Mutating a nanobody against a LytTR family protein from Cohnella

The site on this target, a LytTR family DNA-binding domain-containing protein from Cohnella, poses a mixed chemical problem. An exposed strand edge offers backbone hydrogen bonds, while the helix beside it presents aromatic rings among acidic side chains. A binder has to fit both surfaces and make up for the water it displaces from their polar groups.

Target sequence: MLLGLVNDQGQCRLLDVKEIVYMQTDGAGDLTIYSYDEKFRTISSAQDFAEYLREVDFVRTDRGTLVNMRRVETYDPAHNVLRLRTKEGEVLVPAARNRRRVLREYFWDKQV

Starting nanobody: EVQLVESGGGLVQAGGSLRLSCVASGINFRSSTLAWYRQPPGNERDWVATISRNFFLYADSVKGRFTVSRDNAKNTLYLQMNSLEPEDTATYYCWDKSSKIWGQGTLVTVSS

Computed backbone of the complex, before any changes:
């Protein structure tokens, strides 16, 4: 699945969703898409993507955050925190309390 | 009443190009979410591409060969199909997410 995005300057970026680590609403209310080695700010909201990206293992961890579960290194169920990695290092993403069951079930099903 | 009318289908040789059009009426085109689907002979309807105001999506099967676009002034959705292969042979449908209305389809046949 390829995702094409537009920023507030009308610039387009075409992204392979497998390369996306997570996306998050910033303090200005805009959504930023984080890949391993780059980021792209878009005028789309995370709500616009959630239903389309569910098929490819993206999970909404809170109102403004969507995580590629295939890019999660570890999940800490005690603190409800996901550990991700980018070029700049470790990223810790806390999940909303009401997402705990979904995340526990996901990592239970992925248990090897 | 929502209407979607596809056109531009036909017979083309492998490696060729076609541009499909879908003229929409009865919707707020600028803010709509529209998609292209295709149904190969004897098979189920497959998703091809989606376009919204601020993002677009492509199936992996059409990566780098197909481009979805729109002209808001003409209420027209486009699918530019390049490097066509015999497996692209299908009836192509336009779909509006809000109304859930389908067009009647346009047949594309790719010969070897």
């Amino acid at each position: 699945m390829l995702l094409g995005l537009v920023n507030d300057q009308g610039q387009c970026r075409l992204l392979d969703v497998k390369e996306i680590v997570y996306m998050q609403t910033d303090g200005a209310g805009d959504l930023t898409i984080y890949s391993y080695d780059e980021k792209f700010r878009t005028i789309s909201s995370a709500q616009d993507f959630a239903e389309y990206l569910r098929e490819v293992d993206f999970v909404r961890t809170d109102r403004g955050t969507l995580v590629n579960m295939r890019r999660v290194e570890t999940y800490d169920p005690a603190h409800n925190v996901l550990r991700l990695r980018t070029k700049e290092g470790e990223v810790l993403v806390p999940a909303a309390r009401n997402r705990r069951r979904v995340l526990r079930e996901y990592f239970w099903d992925k248990q090897v | 009443e929502v209407q979607l009318v596809e056109s531009g289908g036909g017979l083309v040789q492998a490696g060729g190009s076609l541009r499909l059009s879908c003229v929409a009426s009865g919707i707020n085109f600028r803010s709509s979410t529209l998609a292209w689907y295709r149904q190969p002979p004897g098979n189920e309807r497959d998703w091809v591409a989606t376009i919204s105001r601020n993002f677009f999506l492509y199936a992996d099967s059409v990566k780098g060969r197909f481009t979805v676009s729109r002209d808001n002034a003409k209420n027209t959705l486009y699918l530019q199909m390049n490097s066509l292969e015999p497996e692209d042979t299908a009836t192509y449908y336009c779909w509006d997410k809000s109304s859930k209305i389908w067009g009647q389809g346009t047949l594309v046949t790719v010969s070897s």

All structures and binding changes here are computational predictions, and none is confirmed by measurement. Numbering is sequential along each chain and follows no antibody scheme. Mutations are always in the binder, and the parent is the best design so far.

At the start, CDR2 lies along the target strand, with binder F56 and Y58 pairing backbones with target G4 and L2. Binder F55 and L57 reach toward the helix, and K97 in CDR3 forms a salt bridge with target E51 and a hydrogen bond to target Y52.

1. Taken as a pair, N54H and F55W appear to be binding-neutral in the prediction. H54 stays against target I43 but exchanges a backbone hydrogen bond with target S44 for one with V6. W55 keeps target D48 and F49, gives up L3 and Y52, and hydrogen-bonds to S44, which a phenyl ring cannot do. Gains and losses may cancel, and the starting design remains the parent.

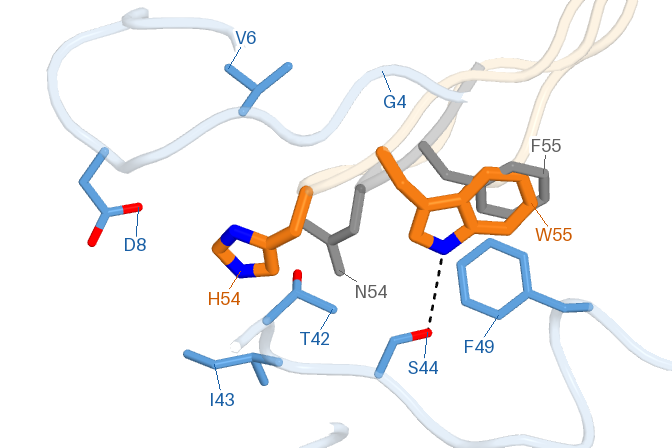
N54H and F55W near target V6, I43, S44 and F49, with old side chains gray, new ones orange and target residues blue. Dashes in these pictures mark polar contacts in a single prediction; a bond that most other predictions lack is treated as absent in the text.

2. The predicted effect of F56R and K97P on binding, judged against the parent, is a large reduction. No reliable pose emerges, so any explanation rests on the old contacts. Arginine brings a charge where the F56 ring covered target G4, and proline cannot reproduce the lysine's bonds to target E51 and Y52.

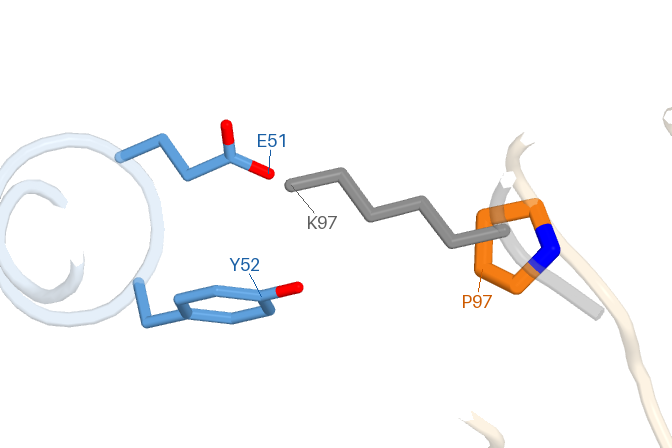
K97P laid onto the parent's pose, beside target E51 and Y52.

3. Status of F55N with F56H: predicted affinity greatly diminished versus the parent. The complex cannot be modelled with confidence. In the parent, F55 sits among target L3, D48, F49 and Y52, and F56 lies over G4. Smaller, more polar side chains probably bury these surfaces less well and cost more to strip of water.

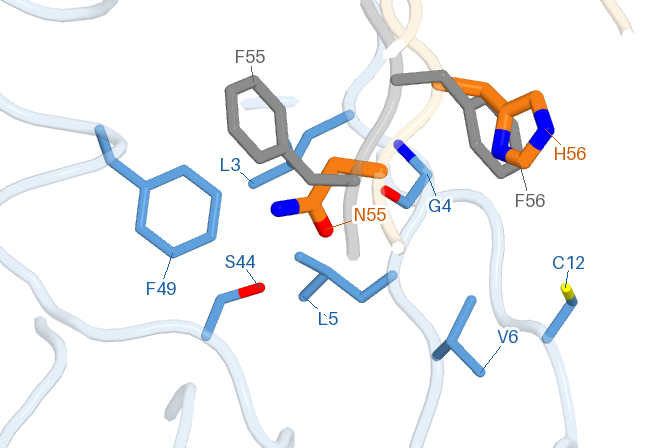
F55N and F56H superposed on the parent's pose, with target L3, G4 and F49.

4. Taken together, N54H, F55W and Y58L are predicted to favor binding. H54 and W55 again hydrogen-bond to target V6 and S44. L58 retains the backbone pairing and packing with target L2 but leaves L14, while binder F56 gains target V6 and C12. Only Y58L separates this from design 1, so leucine appears to help in this background, perhaps by leaving the nearby F56 ring room to settle. This design becomes the parent.

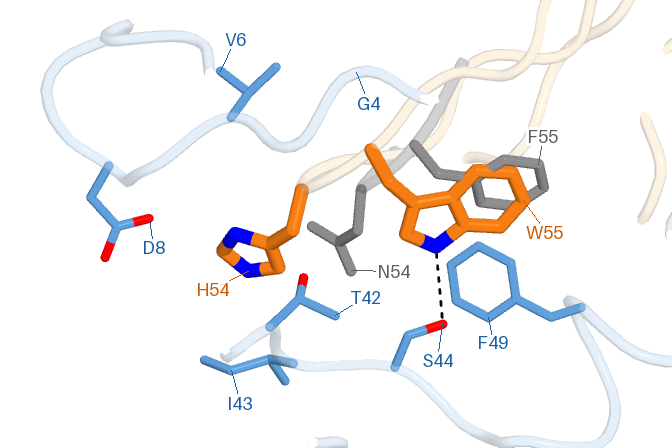
N54H and F55W among target V6, I43, S44 and F49.

5. The computed effect of S32A and K97F is a reduction in binding. Binder position 32 has no lasting contact with the target in either form. F97 trades the salt bridge with target E51 for packing against Y52. Around that tyrosine, binder T33 and W55 move in as W47, T50 and L57 lose contact. The new packing may not repay these losses, or S32A may act indirectly through its loop.

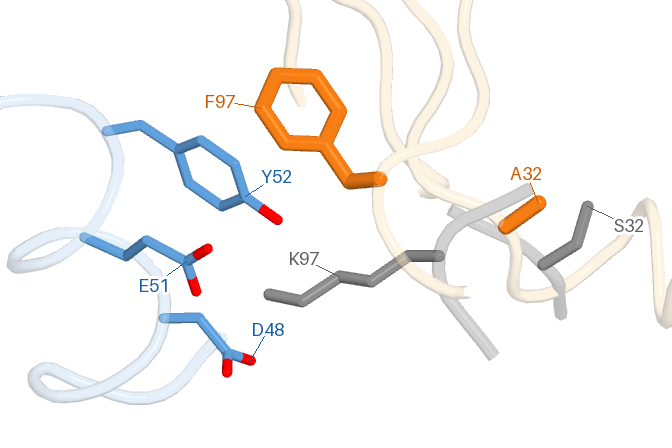
S32A and K97F, shown with target D48, E51 and Y52.

6. Status of L57S with L58W: expected affinity far below the parent's. The binder has no dependable placement. L57 had nestled among target M1, L3, F49 and Y52, a nonpolar patch that serine would leave largely unfilled. Tryptophan may also be too bulky beside target L2, and the two effects cannot be separated.

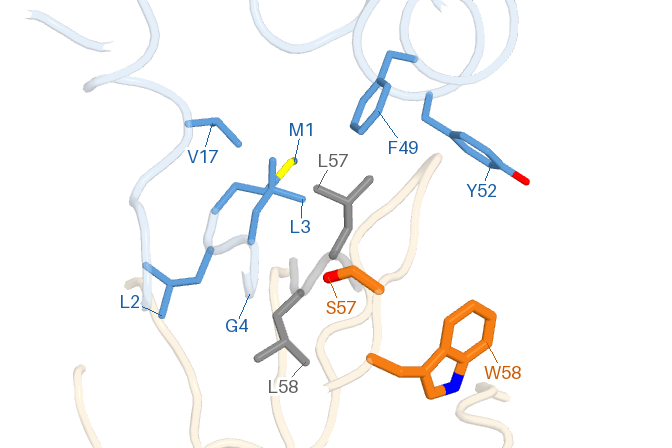
L57S and L58W with target M1, L2, L3, F49 and Y52.

7. In combination, K97F and S98A appear to disfavor modelled binding strongly. F97 again abandons target E51 for Y52, and neither serine nor alanine at 98 steadily touches the target. Binder D60 now lies near target D16, where the like charges could repel, but the contacts do not clearly account for so large a drop.

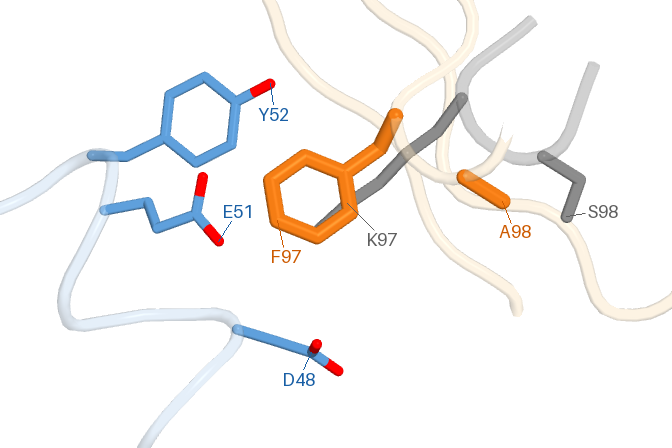
K97F and S98A near target D48, E51 and Y52.

8. The predicted effect of S52G and K97F, judged against the parent, is an improvement. F97 loses the salt bridge and joins binder T33 and W55 against target Y52, as binder W47 and T50 withdraw from it. The H54 backbone hydrogen bond returns from target V6 to S44. Binder position 52 makes no persistent contact before or after, so glycine may work by letting CDR2 adjust its backbone. Given designs 5 and 7, K97F alone cannot take the credit. Both mutations pass into the new parent.

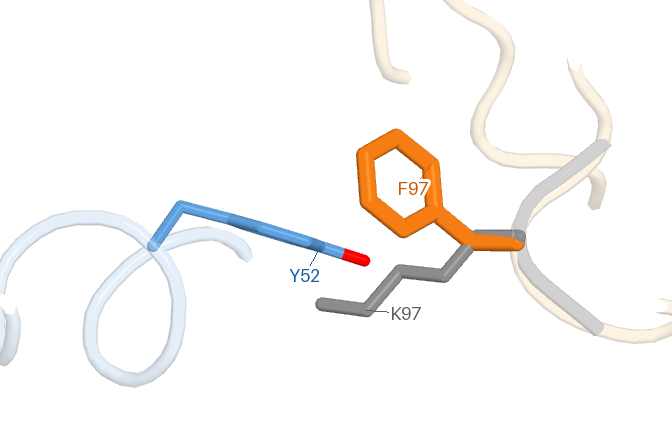
K97F beside target Y52, with the old binder laid onto the new pose.

9. Status of F56L with L58Y: computed affinity sharply diminished. No convincing pose is found. Leucine replaces the flat ring that lay across target G4 and L14, and tyrosine undoes the change beside target L2 that appeared helpful in design 4. Because glycine has no side chain, G4 probably leaves a shallow hollow that a ring covers better than a branched chain.

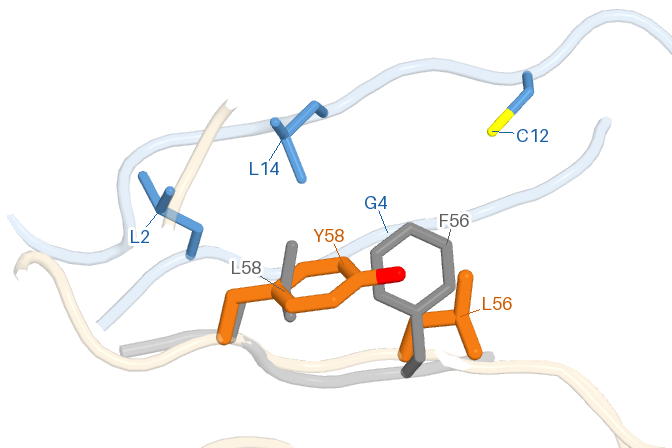
F56L and L58Y placed on the parent's pose, with target L2, G4, C12 and L14.

10. As a set, T33S, H54Q and L58T are predicted to disfavor binding heavily. S33 adds a hydrogen bond to target Y52, and Q54 bonds to target D8 and the V6 backbone while staying against I43. T58 keeps its backbone pairing with target L2 but loses the side-chain packing. That loss is a plausible cause, and the added hydrogen bonds may earn little if they only replace bonds to water.

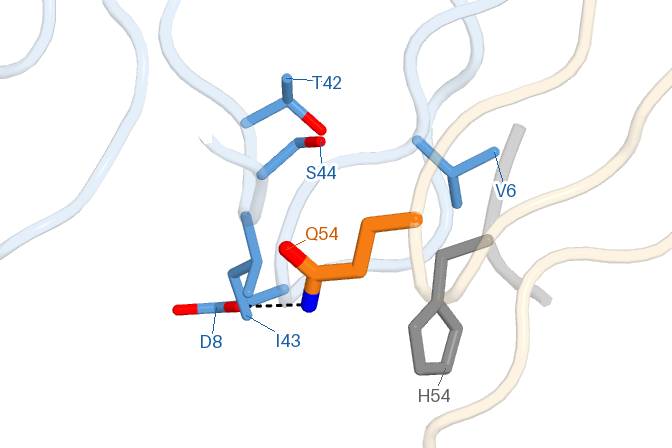
H54Q with target V6, D8, I43 and S44.

11. The modelled effect of T33I, F56I and F97Y on binding is a large reduction. The pose is too uncertain to yield new contacts. T33 and F97 both touched target Y52, and their larger replacements could crowd it. Isoleucine at 56 preserves nonpolar character but removes the aromatic face from target G4 and L14.

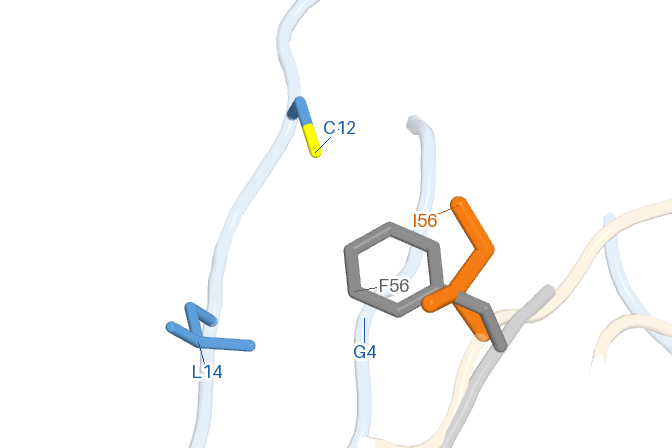
F56I overlaid on the parent's pose, near target G4, C12 and L14.

12. Status of W55Y with F56Y: predicted affinity much lower than the parent's. Both positions stay aromatic, yet no trustworthy complex results. Y55 offers less surface than tryptophan to target D48, F49 and Y52, while Y56 could push a hydroxyl into the nonpolar surroundings of target G4 and L14. Aromatic character alone seems insufficient.

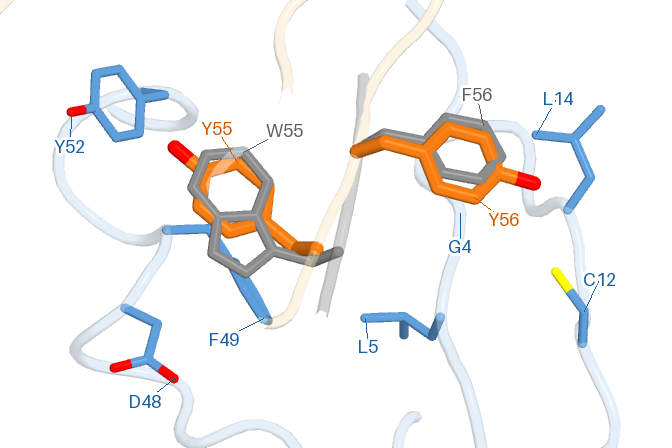
W55Y and F56Y on the parent's pose, with target G4, L14, D48, F49 and Y52.

13. Taken together, T33I and F97P appear binding-neutral in the model. I33 rests against target Y52 as threonine did, whereas P97 only grazes it. Either the ring at 97 contributes little or the larger isoleucine compensates. This tolerance points suspicion toward the F56 mutations in designs 2 and 11, although the backgrounds differ. The parent is unchanged.

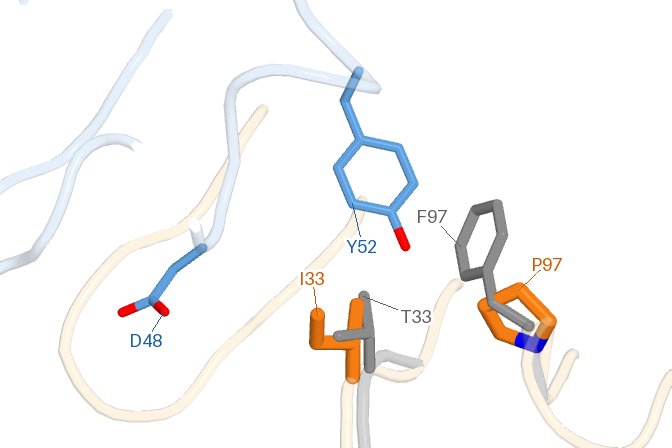
T33I and F97P beside target D48 and Y52.

14. The expected effect of W55F, F56L and F97R is a steep fall in binding. F55 keeps target F49 and Y52 but loses D48. L56 still pairs with target G4, and its packing shifts from L14 to V6 and C12. R97 forms a salt bridge with target E51 and a hydrogen bond to Y52, which binder T33 no longer touches. These reasonable-looking contacts do not explain the size of the fall, though the smaller side chains at 55 and 56 may bury less surface.

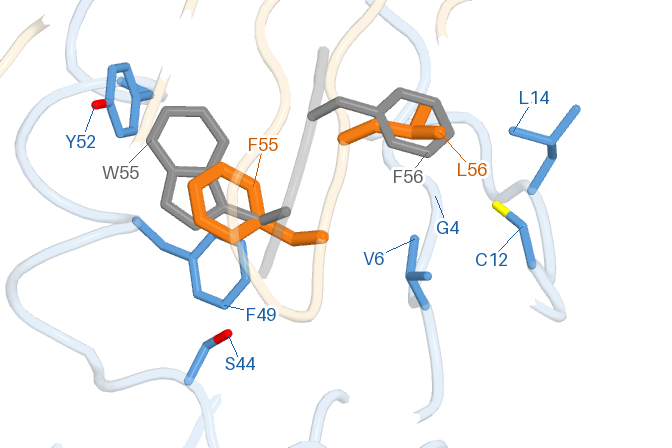
W55F and F56L among target G4, V6, C12, F49 and Y52.

15. Status of F56Q, L58D and F97L: modelled affinity greatly diminished. The binder finds no well-defined position. Glutamine and aspartate bring an amide and a charge to the patch formed by target L2, G4 and L14, where burying them is likely to be costly. Any effect of replacing the ring against target Y52 with leucine is obscured.

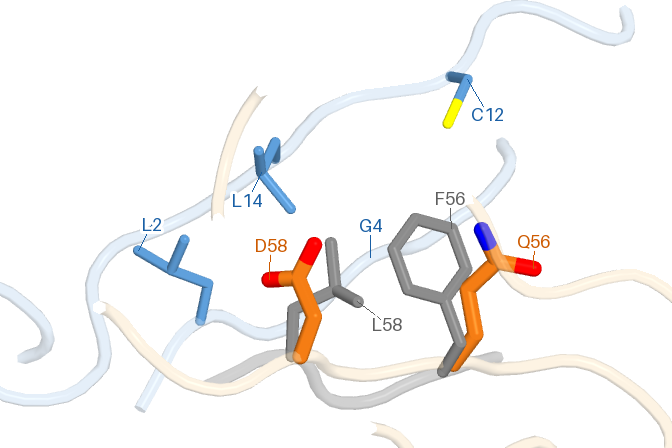
F56Q and L58D mapped onto the parent's pose, with target L2, G4 and L14.

16. As a pair, F56Y and L58V appear to disfavor binding strongly in the prediction. The geometry of the complex is uncertain. Tyrosine at 56 fares poorly again, this time with W55 intact, which fits the idea that its hydroxyl is unwelcome. Valine, like threonine in design 10, may also be too short to pack against target L2.

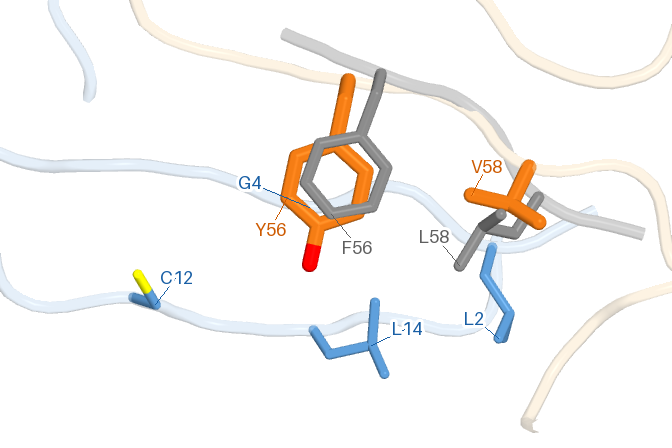
F56Y and L58V near target L2, G4, C12 and L14.

17. The computed effect of W55H and F56Q, relative to the parent, is a large loss of binding. There is no credible pose to inspect. As in design 3, smaller polar groups replace both the ring against the target helix and the ring over target G4, probably removing much of the nonpolar center of the interface.

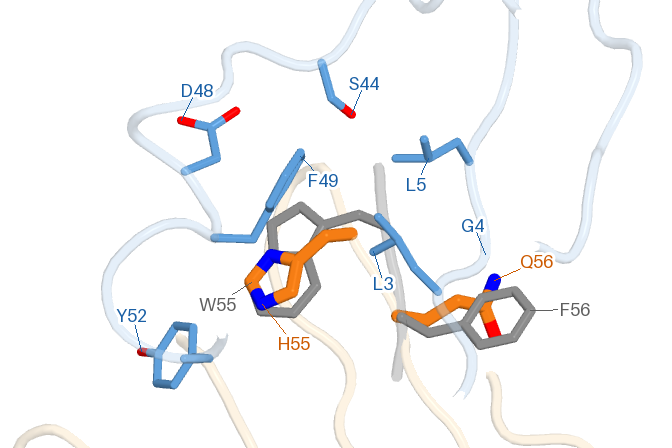
W55H and F56Q set on the parent's pose, with target G4, D48, F49 and Y52.

18. Status of L57P with L58W: predicted affinity far below the parent's. The binding mode is unresolved. Proline would give up leucine's reach to target M1 and L3, and could distort the backbone between the binder residues that pair with the target strand. L58W is shared with design 6, so it could also account for both results.

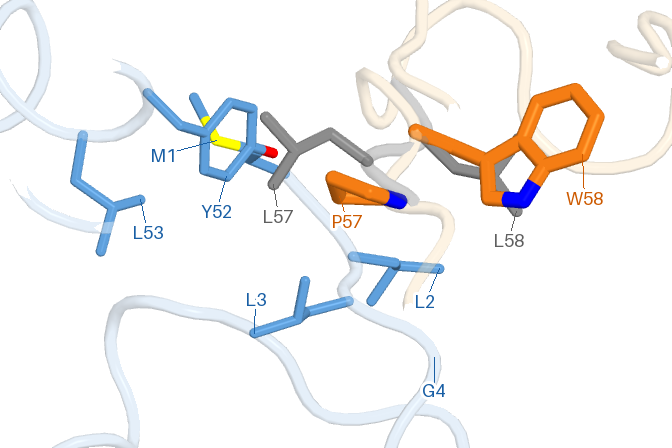
L57P and L58W laid over the parent's pose, with target M1, L2, L3 and G4.

The best design overall is design 8, which carries S52G, N54H, F55W, Y58L and K97F. It is predicted to bind far better than the starting nanobody, and its interface is modelled with moderate confidence.

Final sequence: EVQLVESGGGLVQAGGSLRLSCVASGINFRSSTLAWYRQPPGNERDWVATIGRHWFLLADSVKGRFTVSRDNAKNTLYLQMNSLEPEDTATYYCWDFSSKIWGQGTLVTVSS

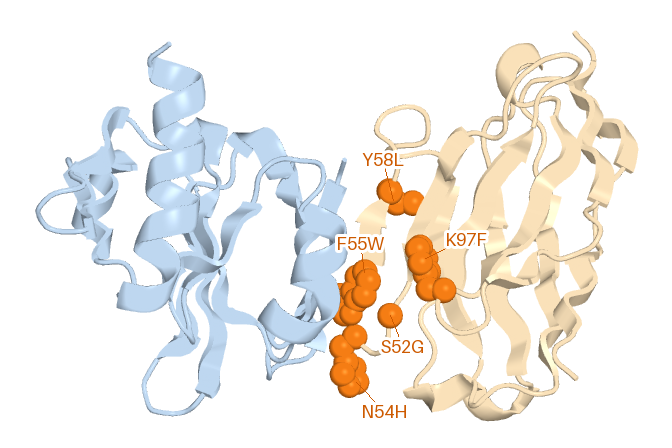
The whole final complex, with the target pale blue, the binder pale orange and side chains that differ from the start as orange spheres.

The predictions favor a binder whose CDR2 pairs with the target backbone at L2 and G4 and covers the surfaces on either side with well-fitted nonpolar groups. Binder positions 55 to 58 carry this interface. The favored arrangement has tryptophan at 55 against target D48, F49 and Y52, phenylalanine at 56 over target G4 and L14, leucine at 57 on target M1 and L3, and leucine at 58 on target L2. Position 56 looks the most demanding: every design that replaces its phenylalanine has much weaker predicted binding, although each also carries another mutation.

Around this core, the best design places H54 against target I43 and S44, and T33 and F97 against target Y52, where isoleucine and proline together serve about as well. Phenylalanine at 97 comes with a predicted gain only alongside glycine at binder position 52. The predictions argue against small polar or charged side chains across 55 to 58, against proline within that stretch, and against very bulky or shorter residues at 58. They also discourage giving up core packing for extra hydrogen bonds or a salt bridge at the rim.